User: What surface does the binder cover? The target is a GST N-terminal domain-containing protein from Grimontia sp. AD028, possibly just one domain of it, and the binder is a nanobody.

Target: MNKIFKNAGLMPSKTIHTKKGRSMPELNAHNLYHKNYCPFCLKVRAALKMMNLDVALVDVGADREAYQELVTEGGRGMVPCLRIEHDDGTVEWMYESDDIIEYFEENFAK

Starting nanobody: EVQLQASGGGLVQAGGSLRLSCAASRSISDLDFVGWYRQAPGKQRELVASIFNDGELLYPDSVKGRFAISRDNAENTVYLQMNSLKPEDTAVYYCNTVLGKRIDFWGQGTQVTVSS

The two are predicted to dock like this:
């Protein structure tokens, strides 16, 4: 049902969403909220470079509106935080550098 | 399993130059990232230069054009060349690396003091 929606090309630009399937939002649906001086943020950025993944960055140290979005929409003003826009329009905010790295390793680097 | 040690600090007059060295206990070609940070009294530690394994460089505006980070794989050392030093550059300078998921080695820093 809800997991097969497409018809007629009205589907969002993403594949069918499943909680544990291998279908994932495309890489361009991801944004890494970060600060340049944050060691944990740099750890994630380095891991992404090693996986050859070009993930968009949002610098919350330089962009006050992005920081406010992180606090209000994500729930905490902590970085790194990965914003994932799913094909059903929902947004997931994933905190913790090791979880973010593992997410990309499991779903994009293999 | 990497140990980084910063050295080369000292007292220098404003407008002067200083080169810091970051020696590694393993081949720096294996490191995903090396960063130079500084911390002045009462302030948070801040990044002043970084170099990723792919050669990408990052500098904050406060030091851009004055500081330069470089790698020397043969000497197993990362350098920070600091030019046109200002009193506000006075801080303890640290180097740090990322290897896999580990980021927790900061070593002892080296003091840089810029007098006017």
């Amino acid at each position: 049902m809800n997991k097969i929606f497409k018809n007629a090309g009205l589907m969002p630009s993403k594949t069918i969403h499943t909680k544990k399937g291998r279908s994932m939002p495309e890489l361009n649906a991801h944004n890494l909220y970060h600060k340049n001086y944050c060691p944990f943020c740099l750890k994630v950025r380095a891991a992404l470079k090693m996986m050859n993944l070009d993930v968009a960055l949002v610098d919350v140290g330089a962009d006050r509106e992005a920081y406010q979005e992180l606090v209000t929409e994500g729930g905490r003003g902590m970085v790194p935080c990965l914003r994932i826009e799913h094909d059903d329009g929902t947004v997931e905010w994933m905190y913790e550098s090791d979880d973010i790295i593992e997410y990309f390793e499991e779903n994009f680097a293999k | 399993e990497v140990q980084l040690q910063a050295s080369g600090g000292g007292l220098v007059q404003a407008g002067g130059s200083l080169r810091l060295s970051c020696a590694a206990s393993r081949s720096i070609s294996d490191l995903d990232f090396v960063g130079w940070y500084r911390q002045a009294p009462g302030k948070q530690r801040e990044l002043v230069a970084s170099i990723f394994n792919d050669g990408e460089l990052l500098y904050p505006d406060s030091v851009k054009g004055r500081f330069a980070i470089s790698r020397d794989n043969a000497e197993n050392t990362v350098y920070l060349q600091m030019n046109s030093l200002k009193p506000e550059d006075t801080a303890v300078y640290y180097c740090n690396t990322v290897l896999g998921k580990r980021i927790d080695f900061w070593g002892q820093g080296t003091q840089v003091t810029v007098s006017s």

Reply: The site is mostly helical, spanning target residues from Pro39 to Met50 and from Asp98 to Glu105, along with Asn36 and Tyr37 in a loop. Numbering is sequential along each chain, with no antibody scheme. All structures and binding outcomes here are computed, not measured.

User: The first candidate has Glu56Gln, in the nanobody's CDR2. What happens?

Reply: Computed binding goes down. The edit removes a negative charge, but neither version has a reliable placement on the target, so contacts cannot explain the result. The starting design stays as the current lead.

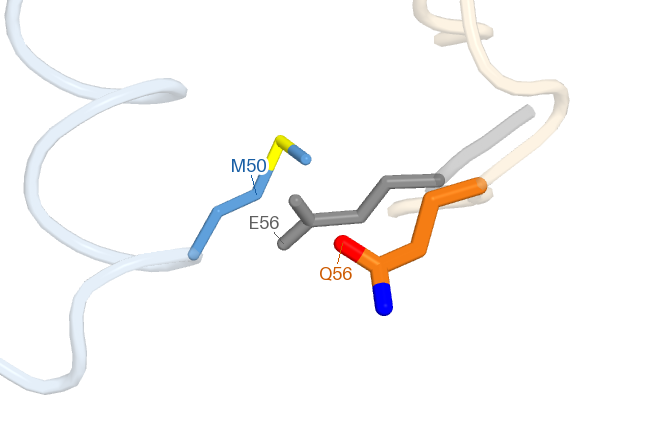
Glu56Gln and target Met50, with the old binder laid onto the new pose; close-ups show old side chains gray, new ones orange and target residues blue. These views use one predicted model apiece and draw its polar contacts as dashes; a bond that most other predictions lack is treated as absent in the text.

User: What about Ser50Val, also in CDR2?

Reply: The modelled interface improves. Where the serine version had no dependable position, Val50 rests against target Leu42. Replacing a small polar group with a hydrophobic one plausibly suits that leucine. This becomes the current lead.

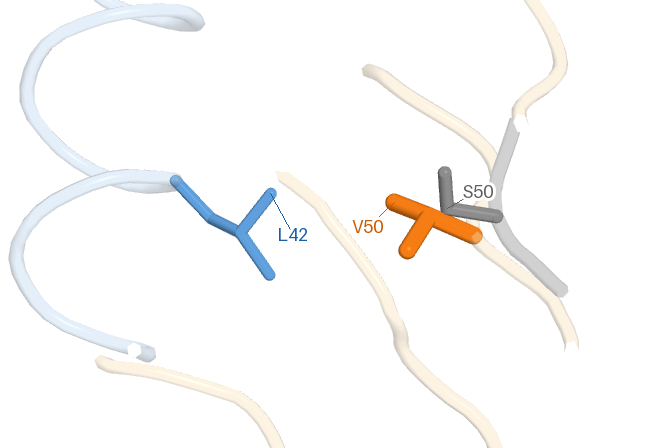
Ser50Val with target Leu42.

User: And Val98Ala, in CDR3?

Reply: That edit is predicted to weaken binding. Val98 lies against target Pro39, Phe40 and Lys43, whereas the alanine version has no clear docking position. A lone methyl group probably fills too little of that space, so valine stays.

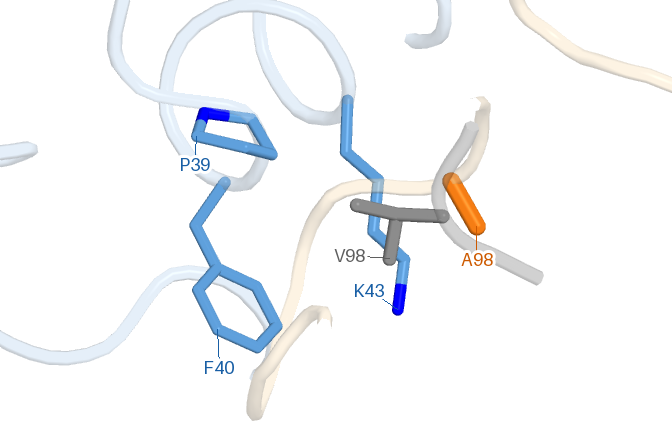
Val98Ala laid onto the earlier pose, with target Pro39, Phe40 and Lys43.

User: How does Glu56Asn fare together with Lys101Asn in CDR3?

Reply: Computed binding drops sharply. In the current lead, Glu56 forms a salt bridge with target Lys49, and Lys101 grazes target Phe40 and Asp98. The candidate's placement is uncertain. Losing the charge pair may matter, but the edits cannot be separated, and neither is kept.

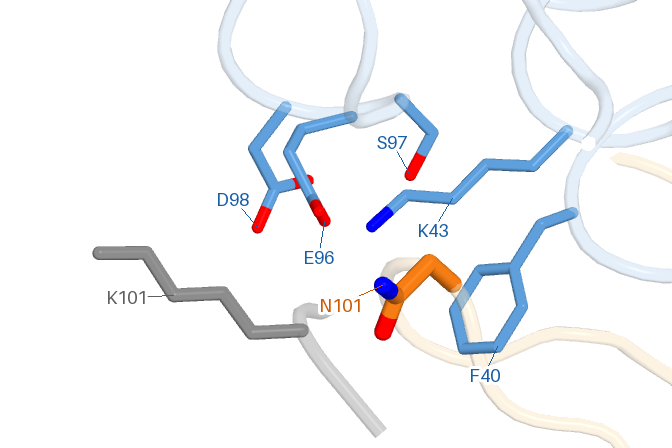
Lys101Asn laid onto the earlier pose, with target Phe40, Lys43, Glu96, Ser97 and Asp98.

User: What comes of Phe33Gln in CDR1 with Gly100Ser in CDR3?

Reply: The modelled interface deteriorates, and the pair is dropped. Phe33 covers target Pro39, Leu42 and Lys43, while the backbone of Gly100 hydrogen-bonds to Lys43. The candidate cannot be placed reliably. Glutamine may be too polar for that patch, or serine may restrict a backbone shape that glycine allows.

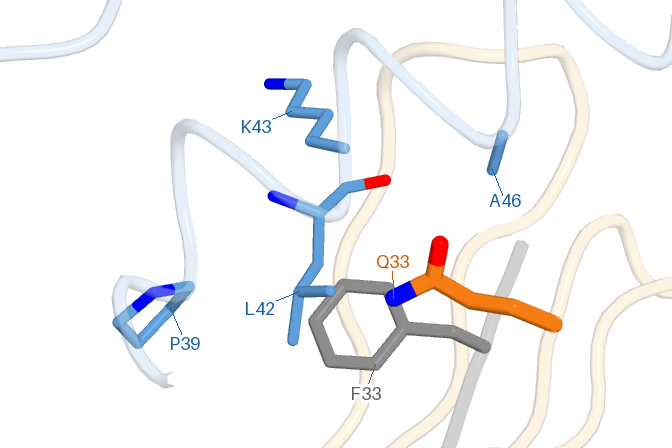
Phe33Gln with target Pro39, Leu42, Lys43 and Ala46.

User: What does Asp32Gly do in CDR1?

Reply: It is predicted to strengthen binding greatly. Asp32 presses on target Ala46, which glycine only brushes. Elsewhere, binder Asp54 gains a salt bridge with target Lys49, while binder Asn53 loses contact with target Met50. Removing a carboxylate from a nonpolar spot may let the loops settle more favorably. This is now the current lead.

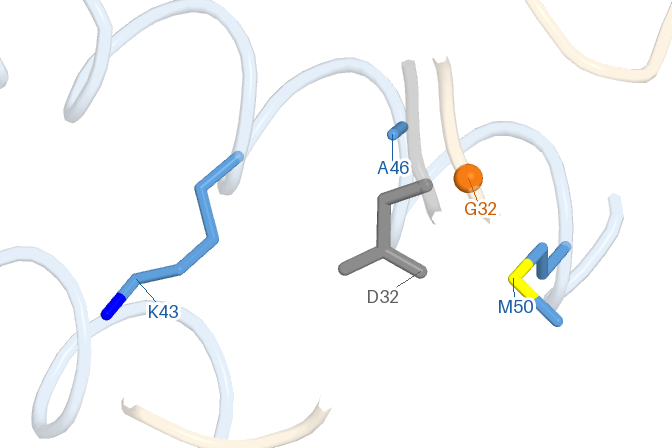
Asp32Gly with target Lys43, Ala46 and Met50.

User: Suppose Gly32Phe is combined with Leu58Tyr in CDR2?

Reply: The modelled interface deteriorates badly, so both are discarded. Gly32 skims target Ala46 and Leu58 leans on target Asn36, but with the aromatic replacements no trustworthy arrangement emerges. Either ring could be crowding the interface.

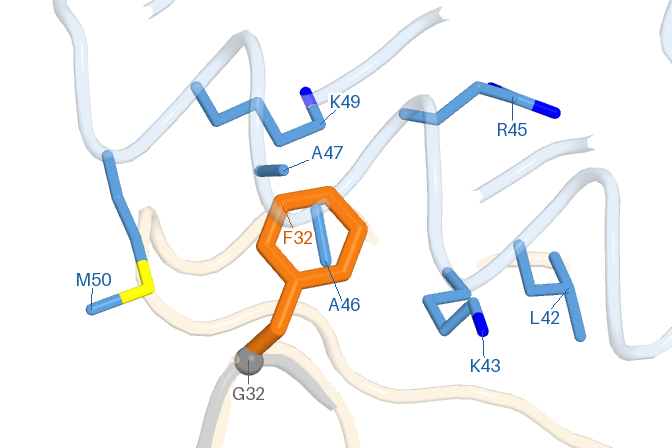
Gly32Phe laid onto the earlier pose, with target Leu42, Lys43, Arg45, Ala46, Ala47, Lys49 and Met50.

User: And Gly32Asn with Lys101Arg?

Reply: Computed binding goes down. Asn32 touches target Ala46 only lightly, as glycine does. Arg101 trades lysine's contact with target Asp98 for a salt bridge to target Glu96. Meanwhile, binder Asp54 and Leu58 lose their packing against target Lys49 and Asn36, respectively. The new bridge apparently fails to offset the losses, and the current lead stands.

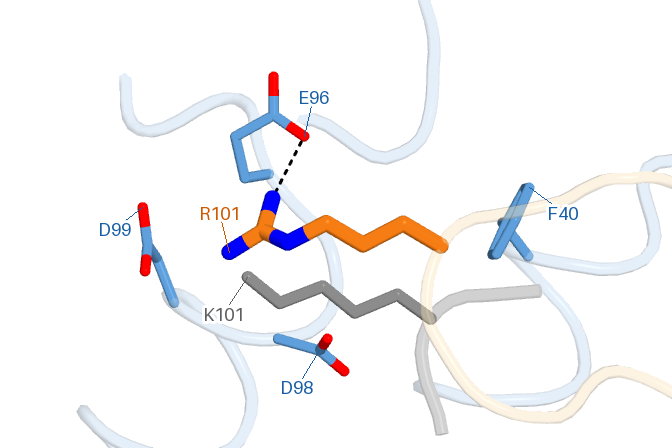
Lys101Arg with target Phe40, Glu96, Asp98 and Asp99, the old binder laid onto the new pose.

User: What happens with Phe52Ile, in CDR2?

Reply: Binding is predicted to weaken severely. The ring of Phe52 spans target Leu42, Arg45, Ala46 and Lys49, while isoleucine keeps only Ala46. Hydrophobicity alone seems insufficient: a broad ring can also lie along the carbon stems of arginine and lysine. Phenylalanine stays.

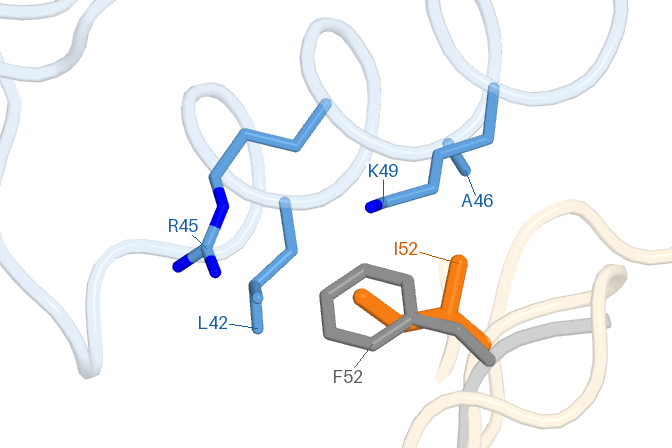
Phe52Ile with target Leu42, Arg45, Ala46 and Lys49.

User: How about Phe52Gln?

Reply: Computed binding falls steeply, and this candidate is set aside too. The ring's coverage of the target helix gives way to an uncertain placement. A flexible, polar side chain probably cannot replace that flat nonpolar face.

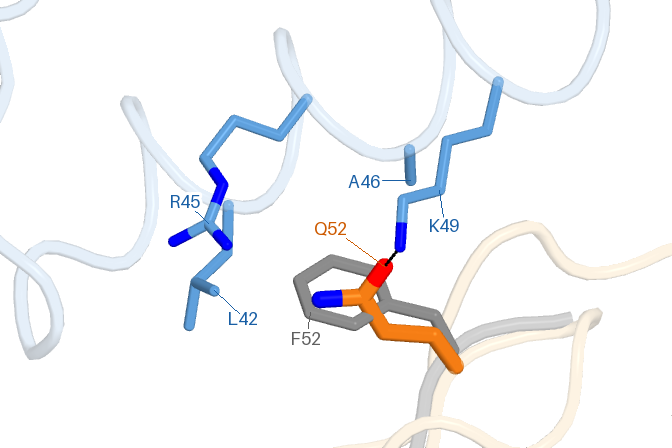
Phe52Gln with target Leu42, Arg45, Ala46 and Lys49.

User: What is the result of Phe33Ser?

Reply: The modelled interface deteriorates. Phe33 sits against target Leu42 and Lys43, whereas serine just reaches Ala46, and the nanobody shifts. Binder Leu58 and Pro60 pick up target Tyr37, and binder Val98 meets Ala46. However, binder Lys101 leaves target Asp98, and binder Ile103 leaves target Phe40. Serine probably offers too little nonpolar bulk, and it is not kept.

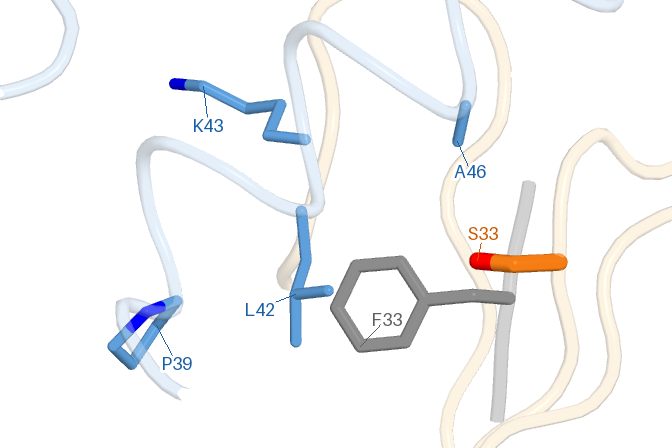
Phe33Ser with target Pro39, Leu42, Lys43 and Ala46.

User: And Phe52Asn paired with Leu58Phe?

Reply: Together they are predicted to weaken binding a great deal. Phe52's hold on the target helix and Leu58's contact with target Asn36 give way to an unresolved placement. Losing the ring at position 52 fits the earlier results there, though Leu58Phe may contribute. Neither is carried forward.

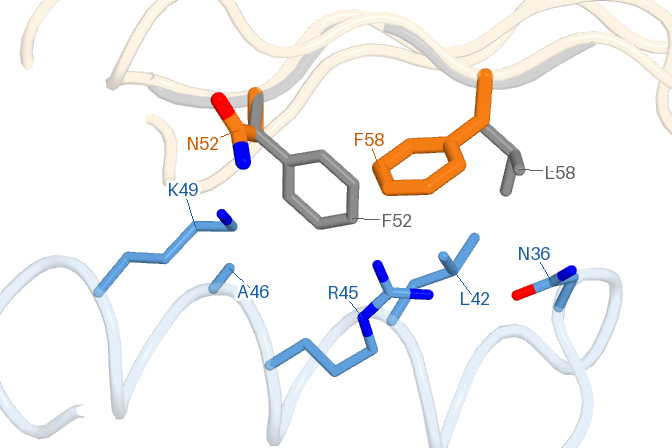
Phe52Asn and Leu58Phe laid onto the earlier pose, with target Asn36, Leu42, Arg45, Ala46 and Lys49.

User: What about Phe33Leu along with Leu99Ala in CDR3?

Reply: Computed binding goes up. Leu33 keeps target Leu42 and exchanges Lys43 for Ala46, while position 99 has no stable target contact before or after. Binder Asn53 regains target Met50, binder Leu58 reaches target Tyr37, and binder Ile103 meets target Lys43. Leucine may fit this nonpolar patch more neatly, but an indirect effect of Ala99 is possible. Both edits enter the current lead.

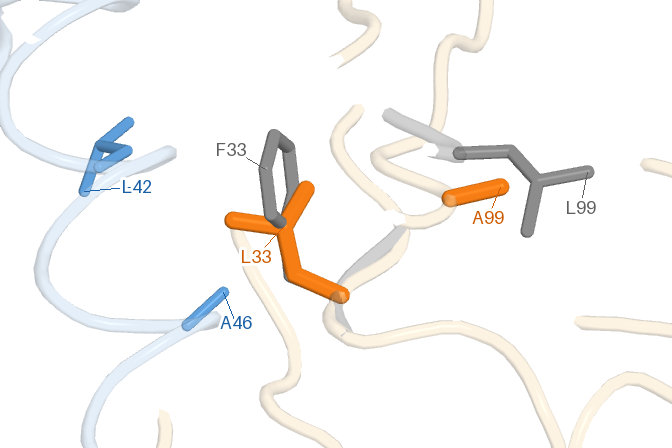
Phe33Leu and Leu99Ala with target Leu42 and Ala46, the old binder laid onto the new pose.

User: How do Leu31Met and Leu33Glu, both in CDR1, turn out?

Reply: The modelled interface deteriorates markedly, and the current lead is unchanged. Leu31 grazes target Met50 and Leu33 nestles against target Leu42 and Ala46, but the candidate has no reliable position. Burying glutamate on that nonpolar patch is a likely cost, although methionine's share is unknown.

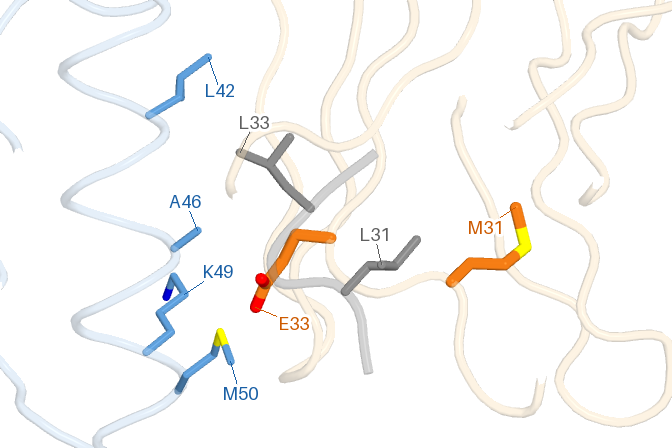
Leu33Glu and Leu31Met with target Leu42, Ala46, Lys49 and Met50.

User: What does Gly32Leu do?

Reply: It is predicted to weaken binding. Gly32 lightly touches target Ala46 and Met50, whereas leucine presses against Met50. That firmer contact does not explain the decline. Given the other residues tried here, the loop may need glycine's small size or backbone freedom. Glycine is retained.

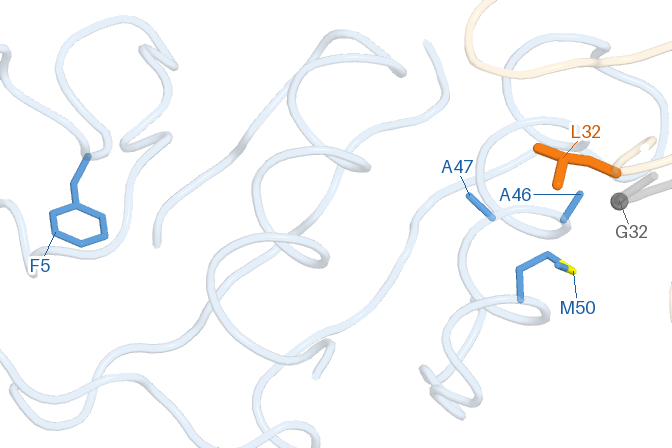
Gly32Leu with target Phe5, Ala46, Ala47 and Met50.

User: And Leu33Val?

Reply: Computed binding goes down, so leucine stays. Valine keeps target Ala46 but loses Leu42. Binder Val98 gains target Pro39, while binder Asn53 and Ile103 lose target Met50 and Lys43, respectively. Valine is hydrophobic but probably too short to span the patch.

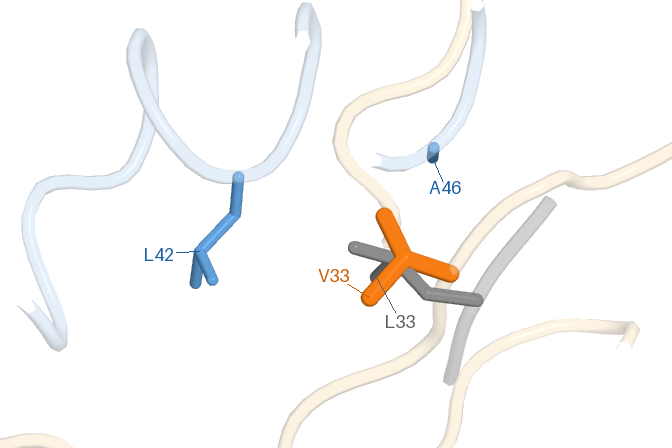
Leu33Val with target Leu42 and Ala46.

User: Which design is best overall?

Reply: The one carrying Asp32Gly, Phe33Leu, Ser50Val and Leu99Ala. Its predicted binding is far stronger than the starting design's, and its interface is modelled with confidence.

Final nanobody: EVQLQASGGGLVQAGGSLRLSCAASRSISDLGLVGWYRQAPGKQRELVAVIFNDGELLYPDSVKGRFAISRDNAENTVYLQMNSLKPEDTAVYYCNTVAGKRIDFWGQGTQVTVSS

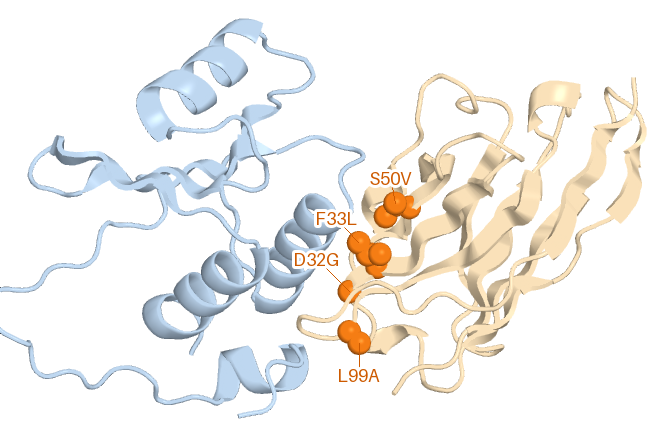
The final complex, with the target pale blue, the binder pale orange and side chains that differ from the start as orange spheres.

User: What does this target want from a binder?

Reply: The predictions favor nonpolar cover over target Leu42 and Ala46, supplied by an aromatic ring at binder position 52 and a hydrophobic side chain with leucine's reach at 33. They also favor glycine at 32, valine over serine at 50, and valine over alanine at 98.

Complementary charges surround that core in the final model. Binder Asp54 and Glu56 pair with target Lys49, Glu56 also with target Arg45, and binder Lys101 with target Glu102. Binder Leu47, Leu58 and Pro60 cover target Tyr37, and binder Ile103 rests on target Phe40 and Lys43, though these contacts are not tested individually.

The predictions argue against losing the ring at 52, placing short or polar side chains at 33, adding a side chain at 32, or neutralizing Glu56.